# Substitutions in a minibinder against a bacterial redoxin domain

A helical phenylalanine lies at the heart of the site studied here, on a redoxin domain-containing protein from an Acidobacteriota bacterium. Around it, the target presents nonpolar side chains bordered by arginines, lysines and glutamates. All structures and binding effects below are model predictions, and experiments might show otherwise.

Target sequence: MKFHRLLMAALAILLLSPTFKAMSQPGADAPGFAKAAEFELKDQYDKSSAYRFPKQKLTVLTFGDRKGSEQIEGWVKPLWDRYQDKIDQKGVAMLSSVPSFARGLVRRIFKSQVKYSVLLDWSGDVSKSYGCKGGVANLFVIDRDGRIVMKLTGPATQSELAKVFNQLDKMLQ

Starting binder, 83 residues: MKLSKKELNGTIAGAFLAAEEKLKEFLEAQEKNPHLLALSDDEARAEAREELKKRFPDVWEGLTEEERKEFVEDFLDQLRRSA

Modelled complex:
Amino acid sequence: MKFHRLLMAALAILLLSPTFKAMSQPGADAPGFAKAAEFELKDQYDKSSAYRFPKQKLTVLTFGDRKGSEQIEGWVKPLWDRYQDKIDQKGVAMLSSVPSFARGLVRRIFKSQVKYSVLLDWSGDVSKSYGCKGGVANLFVIDRDGRIVMKLTGPATQSELAKVFNQLDKMLQ
Amino acid sequence: MKLSKKELNGTIAGAFLAAEEKLKEFLEAQEKNPHLLALSDDEARAEAREELKKRFPDVWEGLTEEERKEFVEDFLDQLRRSA
Repeated sequence: MKFHRLLMAALAILLLSPTFKAMSQPGADAPGFAKAAEFELKDQYDKSSAYRFPKQKLTVLTFGDRKGSEQIEGWVKPLWDRYQDKIDQKGVAMLSSVPSFARGLVRRIFKSQVKYSVLLDWSGDVSKSYGCKGGVANLFVIDRDGRIVMKLTGPATQSELAKVFNQLDKMLQ
Repeated sequence: MKLSKKELNGTIAGAFLAAEEKLKEFLEAQEKNPHLLALSDDEARAEAREELKKRFPDVWEGLTEEERKEFVEDFLDQLRRSA
């Protein structure tokens, strides 16, 4: 009866390696852009999402821990209103502070409270590979080839949202 | 910045806060029900089911029967480990 919690932890650990591609191969045609770490995480429905590049859609990832999650909706809501499914948008909950015995309960609470897919980073390895800061939202705009073209931290202000909109609109042309 | 309960409904921040509160309730439910360790497996499942339904009605309502059974087993499993 414990296999589902062990399976989730084992799967996340096996799929989250800080030593693969993104650290060793910066973008050839855009010096200075870091490659996004490739990963696979499960959401609160136990559905896996894999982020391996190239991809058909642009990607926006928004990470937050407990405190930082207070800033996530300010990013996610206006981005959803403007782009909907034209881009791949995903929130990531930074859950490394959750003890392993509580992971099942926390997953069920996320399922109960959030009706859209949220990726669950139990180990913290994915957020660490992206260089996320605790206590704030961390937003990444990633091109179809896996280059991080924009990284923003903190609350969504009108001027910061405009920068993200301008970047995405240009890339969608 | 403080968000109202209405602003937190349906958000990741609301889920984090709910997780914090409900973990406390989960542990309290175990502390208050040590007698489950002395029951047969079927009796323990039946009593744990009623306790979890009572204590976590919003979570319970959103689960399938398969997920409810898993929740009961996770509760009992953690109770047995903490004994």

The binder's first helix runs across the site, from Ile12 through Phe16 to Leu27, while its fourth helix forms salt bridges with the target's Arg108 and Lys111. Each mutant is compared with the parent sequence, the best design so far, and its substitutions are kept only if it scores higher. Residues belong to the binder unless assigned to the target.

## p.Lys24Glu, p.Gln30Leu and p.Val59Ile

Predicted binding is stronger, and this mutant becomes the parent sequence. In the third helix, Val59 rests against target Arg108, whereas the larger Ile59 meets target Ile109, although Leu23 loses target Leu105. Pairing two nonpolar side chains may help, but positions 24 and 30, which make no lasting contact, could also contribute.

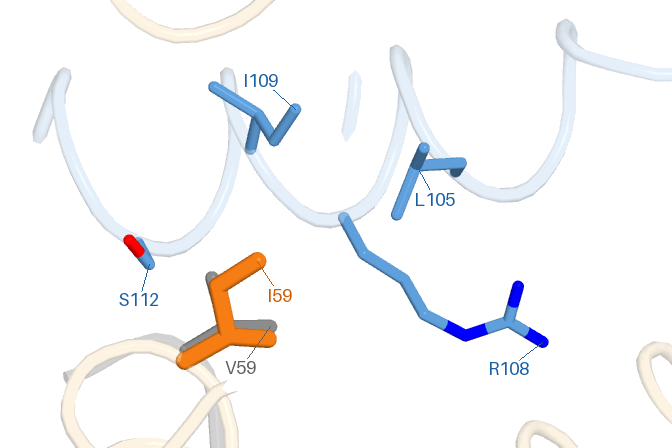
The p.Val59Ile site near target Arg108 and Ile109, with the old side chain gray, the new one orange and target residues blue. Each close-up shows one of several predicted models, with close polar atoms joined by dashes; only those that persist from model to model count as bonds in the text.

## p.Lys2His, p.Ala15Leu and p.Glu20Tyr

This mutant scores far below the parent sequence. Tyr20 exchanges a salt bridge with target Arg66 for packing against it and a hydrogen bond to target Ser97. Leu15 reaches target Val114, but Ile12, Phe16 and Ala19 each lose a nonpolar partner, suggesting that added bulk keeps the first helix from seating closely. Position 2 stays clear of the target.

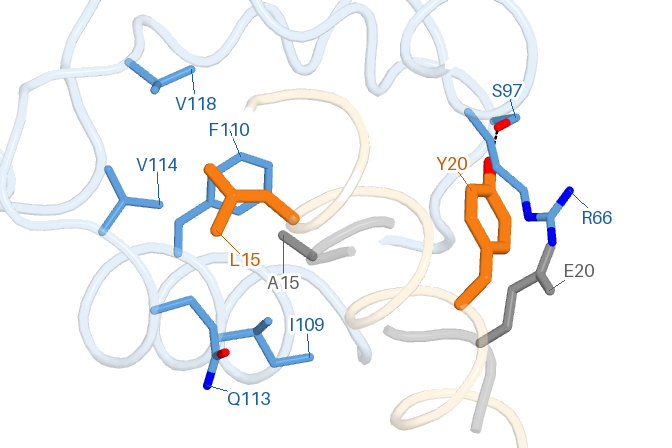
p.Ala15Leu and p.Glu20Tyr beside target Arg66, Ser97, Phe110 and Val114.

## p.Glu67Gln, p.Glu70Arg and p.Gln78His

These substitutions are predicted to weaken binding. Gln67 gives up the salt bridge to target Lys111, and Arg70 the one to target Arg108. His78 still meets target Phe101, but Phe71 loses its packing. Removing acids opposite a basic surface is a plausible cause.

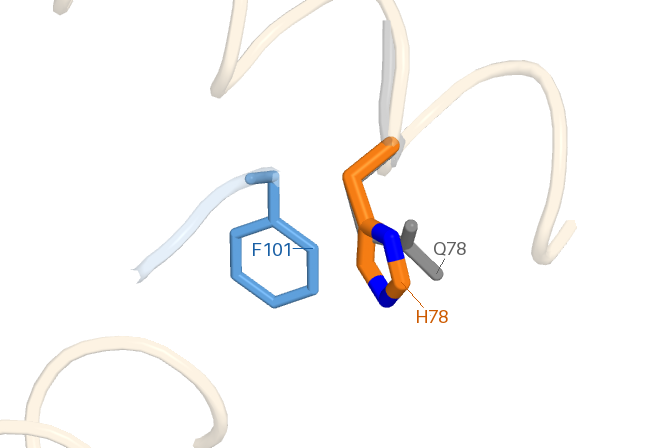
p.Gln78His beside target Phe101, with the old binder superposed.

## p.Glu7Lys, p.Gly10Lys, p.Ile12Leu and p.Asp74Tyr

Predicted binding is much weaker, and the binder shifts. Lys10 hydrogen-bonds to the backbone of target Ser112 but brings its positive charge close to target Lys115. Leu12 trades target Ile72 and Tyr116 for Ser69 and Phe110, while Tyr74 abandons the salt bridge with target Arg108 to lie against Phe101. Repulsion and lost charge pairing may both matter; position 7 makes no stable contact.

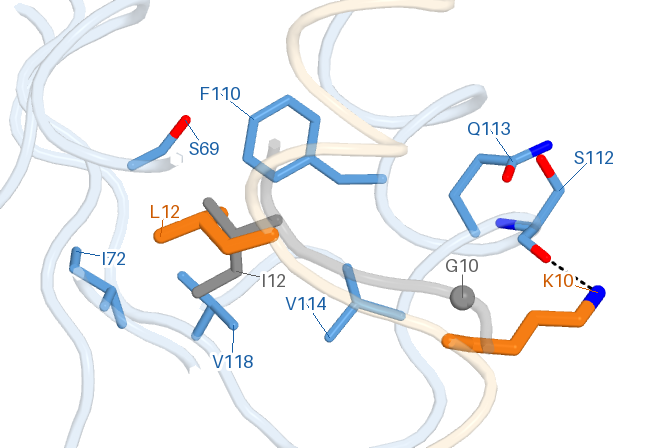
p.Ile12Leu and p.Gly10Lys among target Ser69, Ile72, Phe110 and Ser112.

## p.Lys2Arg, p.Phe16Leu and p.Glu67Lys

This combination is expected to hurt binding severely. Phe16 fills a pocket formed by target Asp65, Arg66, Ser69, Ala93, Leu95 and Phe110. Leu16 reaches only Arg66 and Phe110 there, probably leaving it underfilled. The binder moves, and both Lys67 and the unchanged Asp74 are left without salt bridges. Position 2 remains uninvolved.

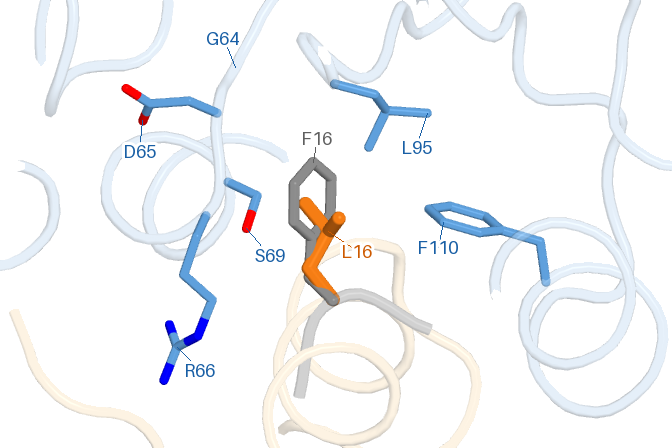
p.Phe16Leu near target Arg66, Leu95 and Phe110, with the old binder superposed.

## p.Leu8Val, p.Phe16Tyr, p.Phe56Gly and p.Gln78Leu

The mutant falls far below the parent sequence in predicted binding. Tyr16 keeps the pocket contacts and adds hydrogen bonds to the backbone of target Gly64 and Met94, while Val8 makes no contact. Gly56 removes a ring that grazed target Leu105, possibly loosening the binder's fold. Leu78 retains target Phe101, but Leu23 and Leu27 lose it, and the Asp74 salt bridge breaks.

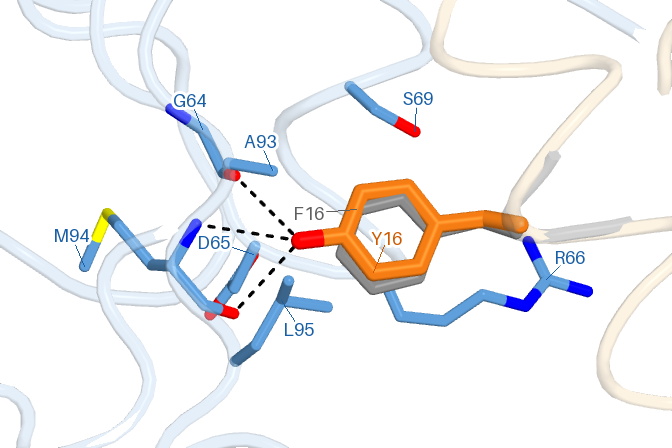
p.Phe16Tyr near target Gly64, Met94 and Leu95, with the old binder superposed.

## p.Ile12Met, p.Leu23Tyr, p.Glu67Pro and p.Glu70Tyr

Predicted binding is weaker. The flexible Met12 extends to target Gly91, Val92 and Ala93, and Tyr23 adds target Met8 to its contacts around Phe101. The salt bridges from positions 67 and 70 disappear, however, and proline may strain the fourth helix. Broader packing seems not to offset these costs.

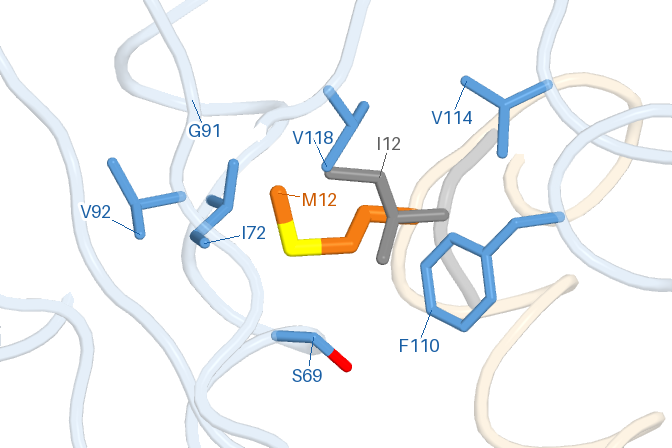
p.Ile12Met among target Ile72, Gly91, Val92 and Val118.

## p.Ile12Leu, p.Leu17Glu and p.Asp74Gln

This set scores below the parent sequence. Leu12 keeps target Ile72 and Val118 but exchanges Tyr116 for Ser69 and Phe110. Despite its charge, Glu17 only brushes target Arg66, as leucine did. Neutral Gln74 loses the salt bridge with target Arg108, which is the clearest chemical cost.

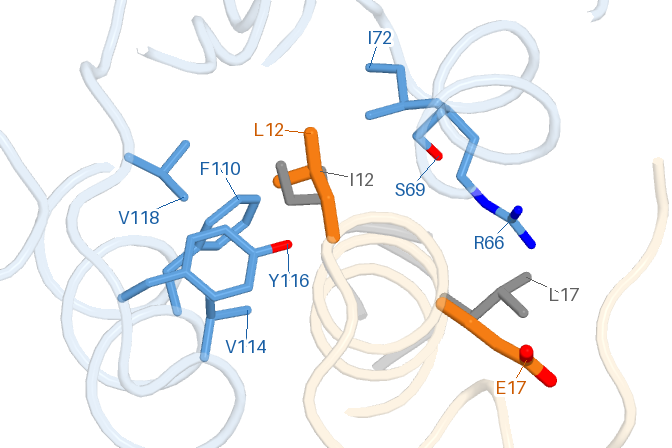
p.Ile12Leu and p.Leu17Glu near target Arg66, Ile72, Phe110 and Val118.

## p.Leu8Val, p.Glu25Ala and p.Pro34Lys

Together these are expected to help binding, and all are carried forward. None of these positions holds a contact with the target before or after, although Phe56 now settles against target Leu105. Alanine and lysine suit a helix, particularly compared with proline, so the first helix may be better supported. The contacts alone do not explain the gain.

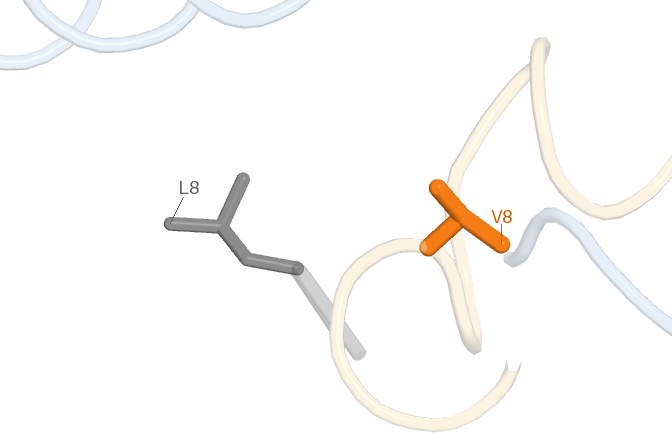
p.Leu8Val, with the old binder superposed and no target residue near enough to draw.

## p.Thr11Lys, p.Leu17Val and p.Phe56Met

Predicted binding drops sharply. Yet Lys11 lies against target Glu73 as threonine did, without forming a salt bridge, Val17 still skims target Arg66, and Met56 retains target Leu105. The contacts leave the loss unexplained; valine's poor helix propensity or the removal of the aromatic ring might affect the fold.

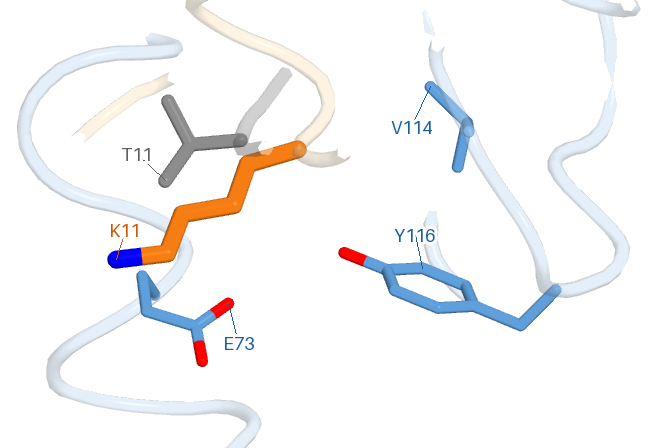
p.Thr11Lys near target Glu73, Val114 and Tyr116, with the old binder superposed.

## p.Phe26Met, p.Glu70Tyr and p.Asp74Glu

These substitutions are predicted to weaken binding greatly. Phe26 spans target Phe101 and Leu105, whereas Met26 keeps only the former, and Phe56 also loses target Leu105. Position 70, already marginal in this parent sequence, leaves the interface. Glu74 conserves the charge but loses the salt bridge with target Arg108, suggesting that side-chain length matters too.

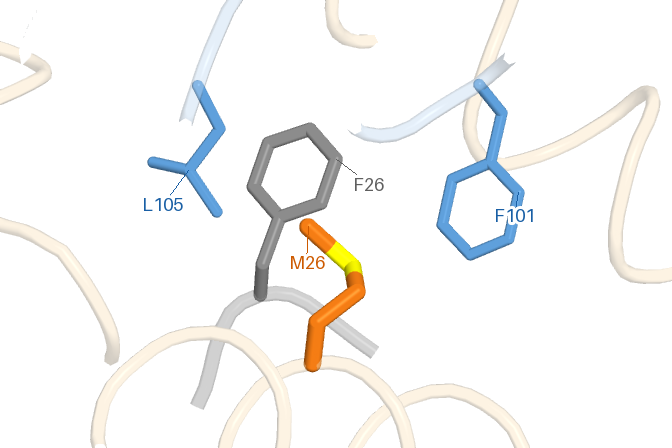
p.Phe26Met beside target Phe101 and Leu105.

## p.Gly10Asn, p.Phe16Val, p.Glu20Ile and p.Glu70Asn

The mutant scores well below the parent sequence, by a large margin. Val16 touches only target Arg66 and appears too short for the pocket. Ile20 lies against that arginine but cannot pair with its charge. Asn10 meets target Lys115 and Asn70 remains peripheral, while the binder shifts and Leu23 loses target Phe101.

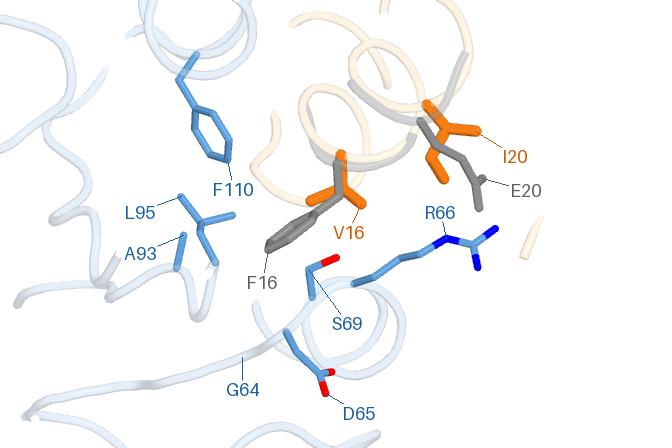
p.Phe16Val and p.Glu20Ile near target Arg66, Ala93, Leu95 and Phe110.

## p.Phe16Tyr, p.Leu30Tyr and p.Phe71Trp

Here predicted binding is weaker. Tyr16 again hydrogen-bonds to the backbone of target Gly64 and Met94, and Trp71 preserves packing on target Leu105 and Arg108. Tyr30 scarcely reaches target Phe101, which Leu30 contacts in this parent sequence, and Ala18 and Ala19 lose their partners. The larger rings may displace the first helix slightly.

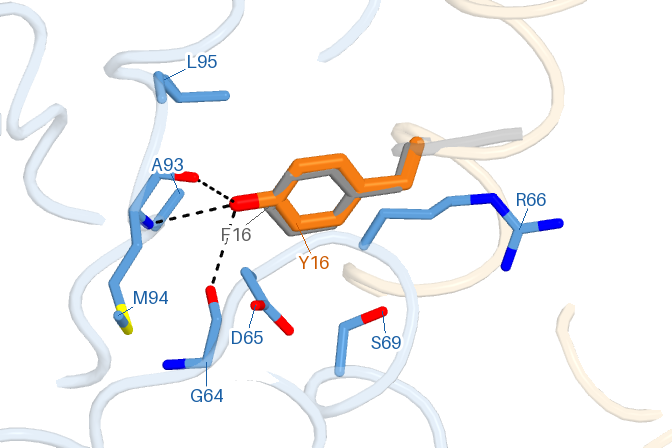
p.Phe16Tyr near target Gly64, Ala93 and Met94, with the old binder superposed.

## p.Ala19Ile, p.Glu47Lys, p.Trp60Phe and p.Lys69Ala

This combination is predicted to strengthen binding and becomes the parent sequence. Ile19 meets target Val106 as alanine did, but offers more nonpolar surface, plausibly filling the space better. Ile59 gains target Arg108, while Ala18 loses target Gln113. The other substitutions lie outside the interface and may act through the fold, so Ile19 cannot take sole credit.

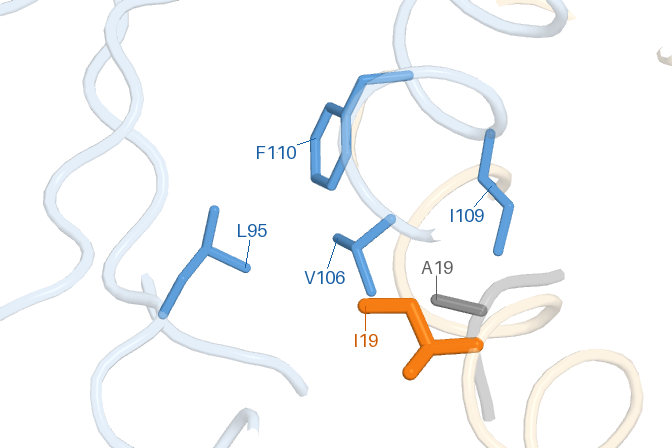
p.Ala19Ile among target Leu95, Val106, Ile109 and Phe110.

## p.Ala15Pro, p.Lys22Gln, p.Leu63Gln and p.Glu67Phe

Much weaker binding is predicted. Pro15 adds target Val114 but lacks the backbone hydrogen a helix needs. Gln22 keeps target Ile109, Gln63 meets target Ser112, and Phe67 replaces the salt bridge to target Lys111 with packing. The binder shifts and Ile12 loses target Val114 and Tyr116, consistent with a disturbed first helix.

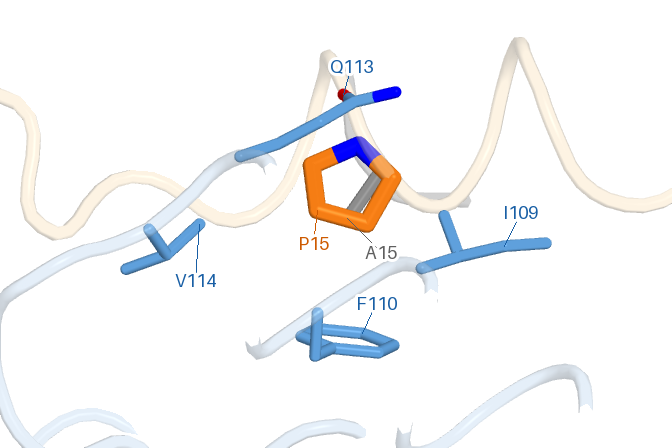
p.Ala15Pro near target Phe110, Gln113 and Val114, with the old binder superposed.

## p.Gly10Leu, p.Phe16Arg and p.Gln78Trp

These substitutions are expected to hurt binding greatly. Arg16 forfeits the pocket contacts and places a positive charge beside target Arg66, a likely source of repulsion. Leu10 meets target Tyr116 and Trp78 retains target Phe101, but the binder moves and Ile12 loses target Val114 and Val118.

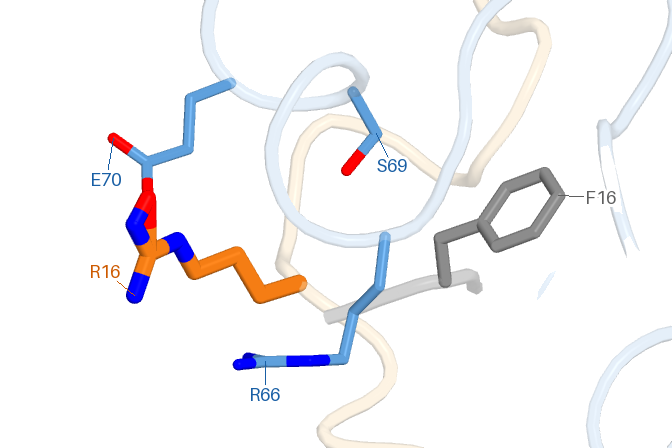
p.Phe16Arg near target Arg66, Ser69 and Glu70, with the old binder superposed.

## p.Ala15Leu, p.Phe16Tyr and p.Leu17Ile

This mutant scores far below the parent sequence. Leu15 spreads onto target Ile109 and Val114, while Tyr16 hydrogen-bonds to the backbone of target Gly64 but loses target Phe110. Ile17 withdraws from target Arg66, and the binder is repositioned. Enlarging neighboring side chains may crowd a closely fitted surface.

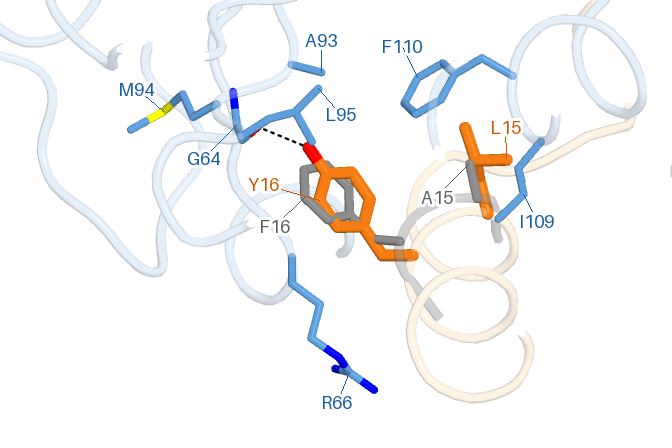
p.Phe16Tyr and p.Ala15Leu near target Gly64, Ile109 and Phe110.

## p.Leu23Lys, p.Leu27Phe and p.Phe56Arg

Predicted binding is far weaker. Positions 23 and 27 both lose target Phe101, position 56 loses target Leu105, and Ile59 detaches as the binder shifts. Charged lysine and arginine are probably poor partners for this nonpolar patch, and the ring at position 27 does not compensate.

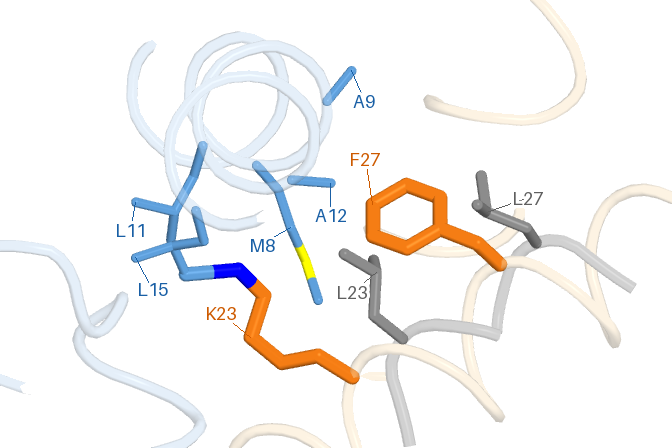
p.Leu23Lys and p.Leu27Phe with target Met8, Leu11 and Leu15, and the old binder superposed.

## The resulting design and what the target favors

The best design is the mutant that introduces p.Ala19Ile, p.Glu47Lys, p.Trp60Phe and p.Lys69Ala. It inherits p.Lys24Glu, p.Gln30Leu, p.Val59Ile, p.Leu8Val, p.Glu25Ala and p.Pro34Lys. Its predicted binding is much stronger than that of the starting binder, and its interface is modelled with confidence.

Final sequence: MKLSKKEVNGTIAGAFLAIEEKLEAFLEALEKNKHLLALSDDEARAKAREELKKRFPDIFEGLTEEERAEFVEDFLDQLRRSA

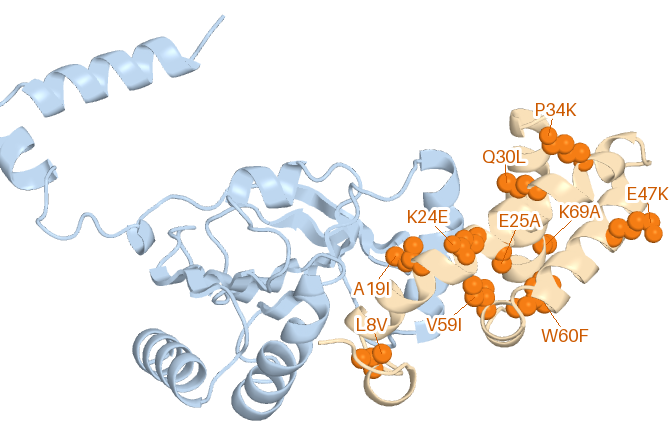
The final complex, with the target pale blue, the binder pale orange and side chains that differ from the start as orange spheres.

Because substitutions always come in groups, preferences at single positions remain inferences. The predictions favor phenylalanine at position 16, in the pocket beside target Phe110: every mutant with a smaller, charged or hydroxylated residue there scores lower. They favor a small alanine at 15 and isoleucine at 12, against target Ile72 and Val118. Isoleucines at 19 and 59 appear in improved designs, facing target Val106 and Ile109 respectively.

The patch around target Phe101 and Leu105 is best served in these models by nonpolar cover from Leu23, Leu27, Phe26, Phe56 and Phe71. Along the basic edge, the predictions favor acids, with Glu67 opposite target Lys111 and the short Asp74 opposite target Arg108. They disfavor removing those acids, adding bulk at position 15, inserting proline into the contacting helices, and placing positive charge near target Arg66 or Lys115 or on the nonpolar patch.